Side-chain swaps in a minibinder against an RNA-binding S4 domain-containing protein

The target, an RNA-binding S4 domain-containing protein from the Terrabacteria group: MTVPIRDESIRLGQFLKLANMIDSGAEAKMVIADGEVTVNGEVELRRGRQLRVGDIVTVGGVSVTVATE

The starting binder, 83 residues long: SRPVEELKRYLREVIRTTSSPDVAKVARSILEALEAGASLQEAFGRAIEAHAAFVSAGDPEEAETIAKIIREIIRALIKLYHQ

Folding the sequences together gives this model.
Amino acid sequence: MTVPIRDESIRLGQFLKLANMIDSGAEAKMVIADGEVTVNGEVELRRGRQLRVGDIVTVGGVSVTVATE
Amino acid sequence: SRPVEELKRYLREVIRTTSSPDVAKVARSILEALEAGASLQEAFGRAIEAHAAFVSAGDPEEAETIAKIIREIIRALIKLYHQ
């Protein structure tokens, strides 16, 4: 399952909103800080983590891959 | 489970209230899959594909309704993942 991004990279919080996995930046901050999100299999606690094409983001056991448009 | 039953109830409300037959069809497809024992991961995949289709078709109001369904699926997944 893939979600395309326009640029070469995107911040994790922006990606979760783009992928419709969260409703707002405040929700992204809470979900990330609570340890609900992994990037490439490792828990990520920083909303500003840069994601690139090919990175795999997992929330609640579902994974989406960052892809090109 | 309670998060899955809550999601099913949300989907029934979408079906009852939406003015879009295409949204109702998608919401019904997801609901029927869940009633047949499909996983929340499968429901998520179906909702993501439907959202992409509405975006591609230029149907932003329909796409937003599906985006709300996606968020409810994620909320259900988080509840189950930490129980």

The site on the target combines a hydrophobic surface (M1, M21, V31, V59, V62, V64), a glycine loop (G60, G61), the polar N20 and three acids (D23, E27, E36). The binder meets it with helix 3, carrying Q41, F44, I48 and H51, and with one face of helix 4, from A67 to H82.

All structures and all gains, losses and ties here are computed, not measured. Each step makes one or more swaps in the working design, meaning the best binder so far.

Under Y81R, predicted affinity moves sharply upward. The tyrosine near the end of helix 4 rests against target G60, and so does the arginine, so the contacts don't explain the gain. A positive charge may suit the acidic site, or the rigid ring may fit poorly beside the loop. Y81R enters the working design.

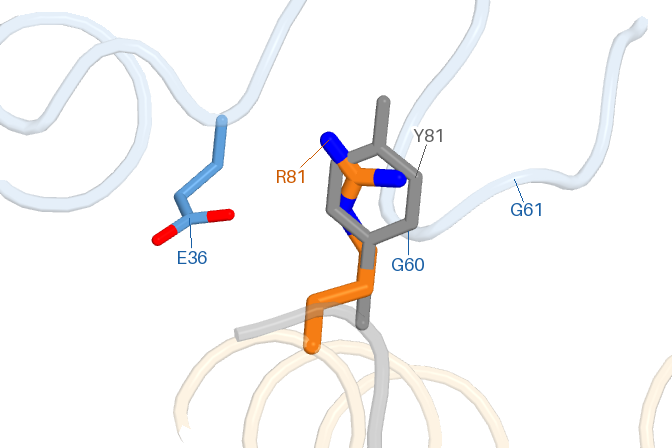
Y81R, with the old side chain gray, the new one orange, and target E36, G60 and G61 blue. The close-ups each come from a single predicted structure, whose polar contacts are dashed; the text goes by what most predictions agree on, which may be fewer bonds.

Were the binder to take on I48L+L77K, the expected result would be a large loss of binding. Beforehand, binder I48 touches target M1, and binder L77 covers target G60 and V62. The variant cannot be placed reliably. A lysine charge against that nonpolar surface is a plausible cause, but the swaps aren't tested separately. Both are dropped.

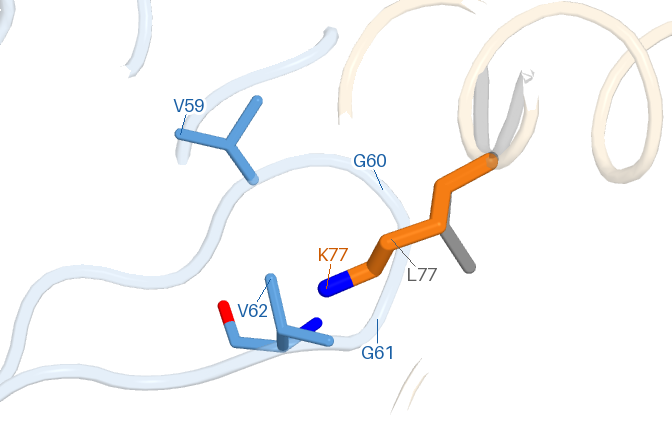
L77K laid onto the earlier design's pose, with target V59, G60, G61 and V62.

Upon F44V+R81F, the modelled complex forms much less readily. Binder F44 spans target M1, M21, V62 and V64, whereas valine reaches only V62. Position 81 trades target G60 for E36, the binder shifts, and its Q41, H51 and I70 lose contacts. Removing the ring at 44 probably hollows out the interface, though F81 may share the blame.

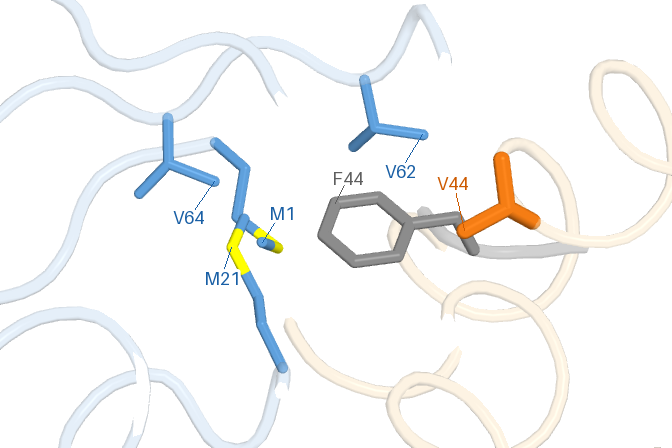
F44V beside target M1, M21, V62 and V64.

Under R71Q, computed affinity falls steeply. The arginine on helix 4 lies along target N20, I22 and D23 and forms a salt bridge with D23. Glutamine finds a hydrogen bond to the target's I22 backbone but gives up the bridge and the N20 contact. A shorter, neutral side chain seems a poor substitute here.

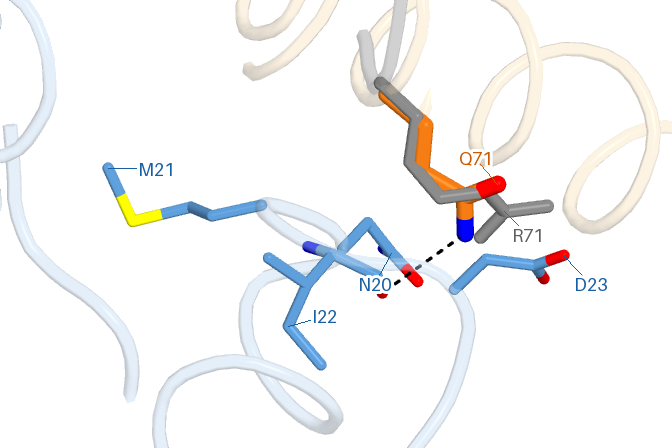
R71Q beside target N20, M21, I22 and D23.

With H51N+R81H, the binder would be predicted to bind far more weakly. Asparagine at 51 keeps the hydrogen bond to target N20, while histidine at 81 leaves target G60 and only grazes E36. Either swap could be responsible, and preserving that hydrogen bond does not save the pair.

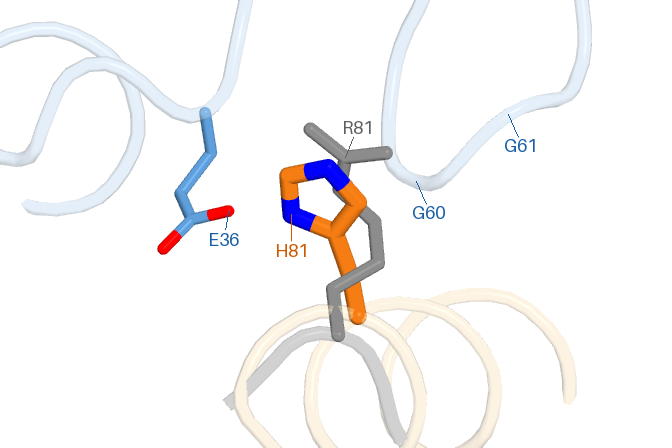
R81H beside target E36, G60 and G61.

Upon I74R, the complex is expected to form much less readily. Binder I74 sits against target M21 in the middle of helix 4's binding face, and the arginine variant has no trustworthy placement. The likely problem is burying a long, charged side chain in a hydrophobic spot.

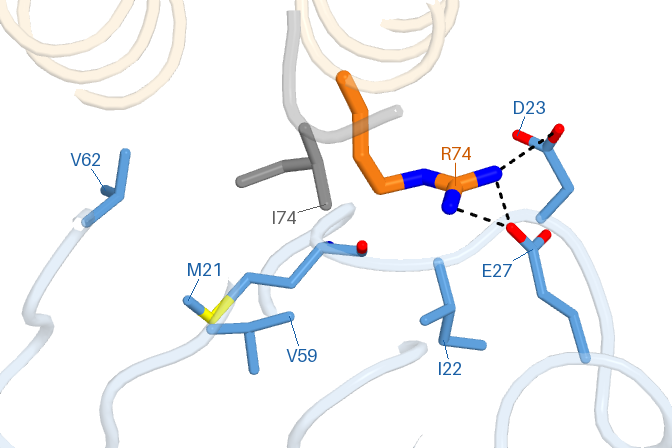
I74R with target M21, I22, D23, E27, V59 and V62.

Under R75K, predicted affinity moves downward. Arginine on helix 4 forms a salt bridge with target E27, while lysine only brushes target D23 and E27. The charge is unchanged, so lysine's shorter reach may be the issue. The working design still carries Y81R alone.

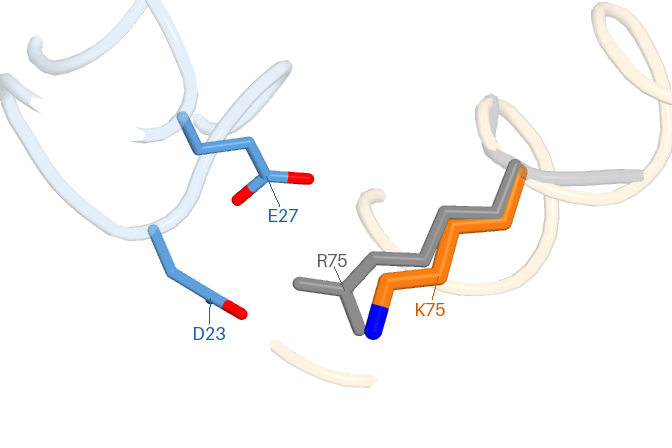
R75K beside target D23 and E27.

Taking on I48L+I74F would bring a large loss of modelled binding. Leucine at 48 keeps target M1, and phenylalanine at 74 touches target V59 as well as M21. Binder R75 also gains a bridge to target D23, but binder F44, L77 and I78 lose target V64, G60 and V31, respectively. The ring may be propping its neighbours away, although its effect isn't isolated.

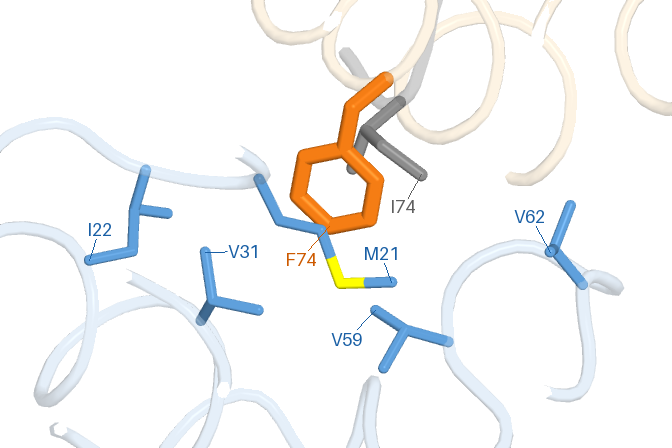
I74F with target M21, I22, V31, V59 and V62.

Upon I70M, the complex is predicted to form much more readily. Both side chains lean on target N20 from helix 4, so the differences lie elsewhere. Binder R71 gains a backbone-to-backbone hydrogen bond with target N20 and binder I74 reaches target V62, while binder F44 loses target M21 and V64. Flexible, unbranched methionine may let the helix settle better against the loop. I70M is carried forward.

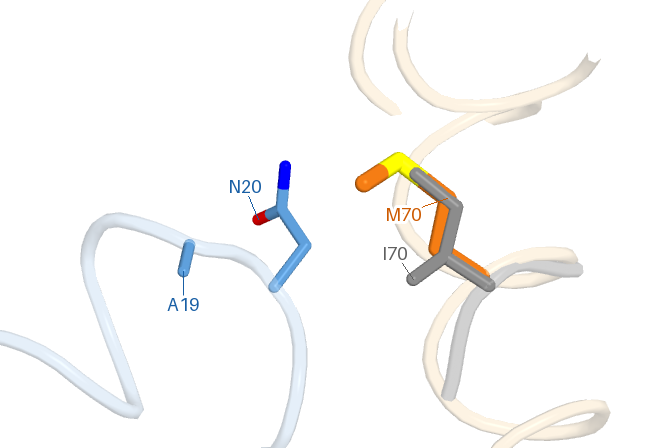
I70M beside target A19 and N20.

Under H51N+I74L, computed affinity drops a long way. Leucine at 74 keeps target M21 and V62 and adds V59, but asparagine at 51 now hardly meets target N20. The hydrogen bonds to that residue from binder H51 and the R71 backbone both disappear. That may outweigh the extra hydrophobic contact, whichever swap causes it.

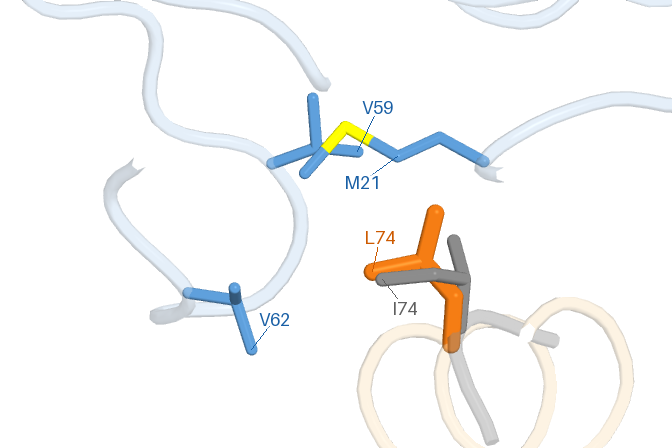
I74L beside target M21, V59 and V62.

Were the binder to adopt A67H+R81Y, the prediction would be a severe loss of binding. Binder A67 had tucked against target N20 and binder R81 against target G60, but the variant gives no dependable arrangement. Histidine may be too bulky for the alanine's place, and restoring the tyrosine undoes an earlier gain, so both are suspect.

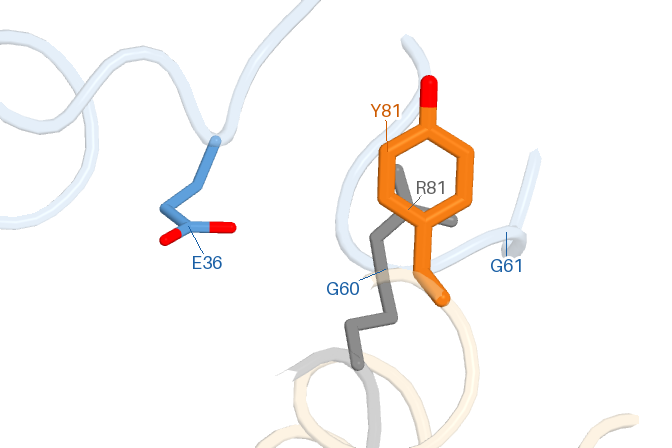
R81Y with target E36, G60 and G61.

Upon I48L+L77A, the modelled complex forms more readily. Leucine at 48 reaches target V3 as well as M1, while alanine at 77 keeps target G60 and releases V62. Binder Q41 moves from target V62 to M1 and hydrogen bonds to the target's S63 backbone, and binder F44 regains target M21. A smaller residue at 77 may let helix 3 reseat. I48L also appeared in two losing pairs, so credit belongs to the combination, and both swaps join the working design.

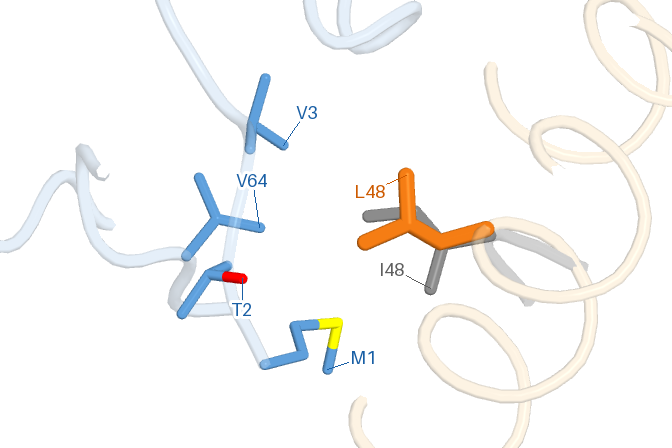
I48L beside target M1, T2, V3 and V64.

Under F44Y+H82N, predicted affinity stays about level. Tyrosine keeps the ring's hydrophobic contacts and adds a hydrogen bond to the backbone of target A19. Asparagine at 82 still hydrogen bonds to target E36 but no longer lies against it. The effects may be small or may cancel, and neither swap is kept.

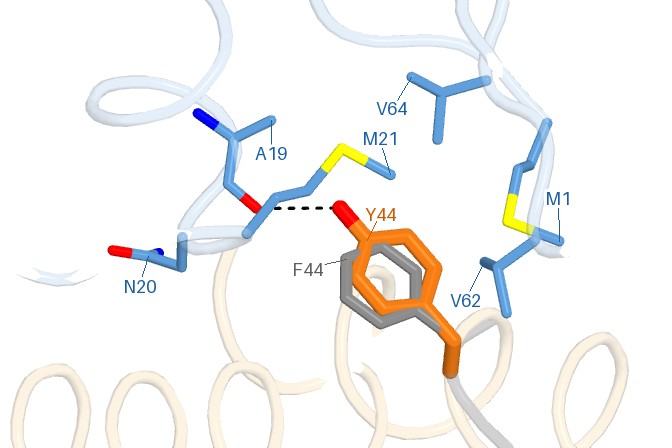
F44Y with target M1, A19, N20, M21, V62 and V64.

Adopting A67N+R81Q would be expected to weaken binding. Glutamine at 81 stays on target G60. Asparagine at 67 makes its own hydrogen bond to target N20, but binder H51 and the R71 backbone lose theirs. The new bond seems to displace a better arrangement, though the swap at 81 may contribute.

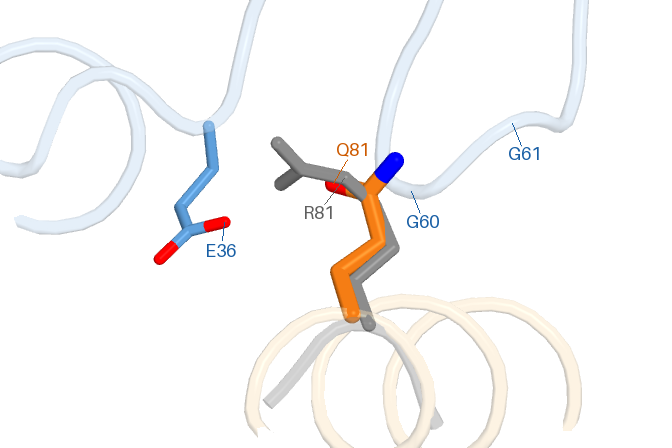
R81Q beside target E36, G60 and G61.

Upon R81V, the computed complex forms about as readily. Valine touches target G60 as arginine does, so positive charge looks unnecessary here, and the gain from Y81R may have come mostly from removing tyrosine. The working design keeps R81.

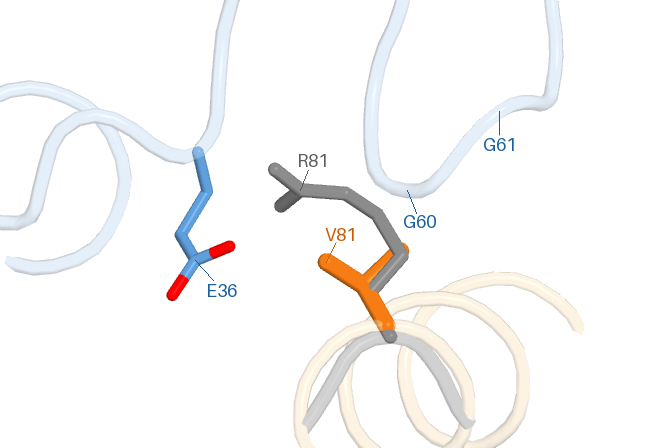
R81V beside target E36, G60 and G61.

Under R75V, modelled affinity is essentially unmoved. By now binder R75 bridges both target D23 and E27, while valine makes no lasting contact. Exposed salt bridges can be worth little, because water competes for the charges. The contacts don't explain why lysine hurt earlier while valine is tolerated, though the working design has changed in between. R75 stays.

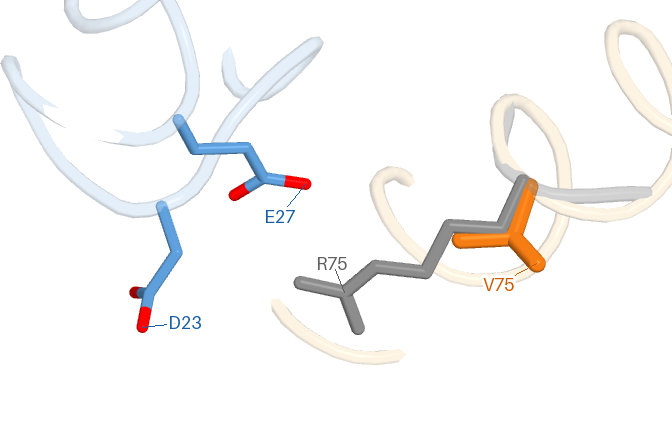
R75V beside target D23 and E27.

Were the binder to take on H51I, there would be no real change in predicted binding. Isoleucine gives up the hydrogen bond to target N20 and only skims that residue. The bond therefore looks dispensable in this design, which cautions against blaming earlier losses on it alone. H51 is retained.

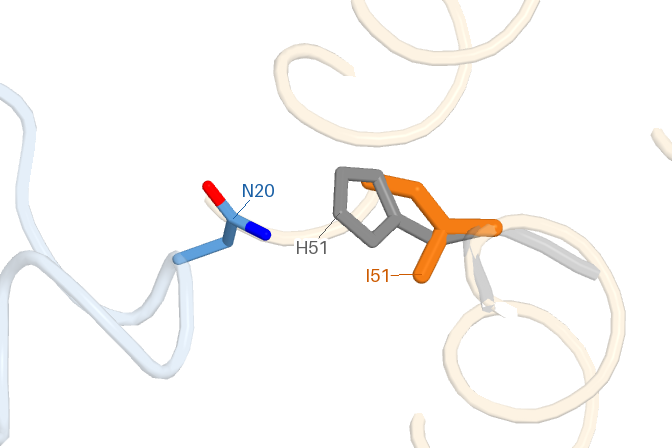
H51I beside target N20.

The best design overall is the start plus I48L+I70M+L77A+Y81R. It has a confidently modelled interface and is predicted to bind far better than the start.

Its sequence: SRPVEELKRYLREVIRTTSSPDVAKVARSILEALEAGASLQEAFGRALEAHAAFVSAGDPEEAETIAKIMREIIRAAIKLRHQ

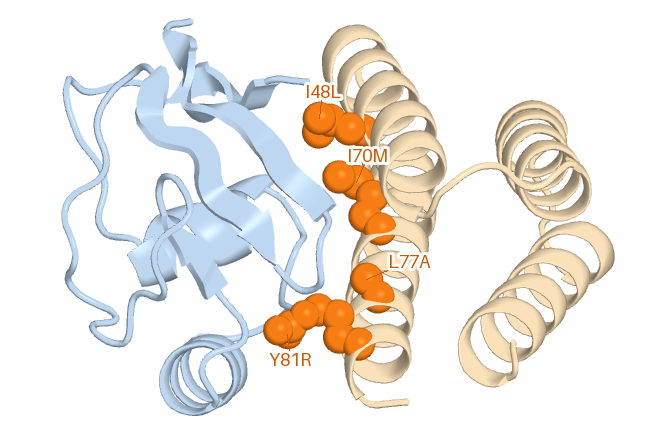
The whole final complex, with the target pale blue, the binder pale orange and side chains that differ from the start as orange spheres.

For this target, the predictions favor a closely fitted hydrophobic centre. On the binder, that means an aromatic ring at 44 over target M1, M21, V62 and V64, isoleucine at 74 against target M21, and leucine at 48 paired with a small alanine at 77. Binder I78 extends this surface but was never varied. Designs with a charge at 74 or 77, phenylalanine or leucine at 74, or valine at 44 all fare badly, although only I74R was tested alone.

Around target N20 to D23, the predictions favor methionine at binder position 70 and arginine at 71, whose backbone bonds to target N20 in the final model even though its salt bridge is gone. Alanine is the safest choice at 67, since both pairs that enlarged it lost ground. The binder's edges are more forgiving: 51 accepts isoleucine, and 75 accepts valine in the final design despite the earlier loss with lysine. Beside the target's glycine loop, binder position 81 does well with arginine or valine, and aromatic rings are best avoided there.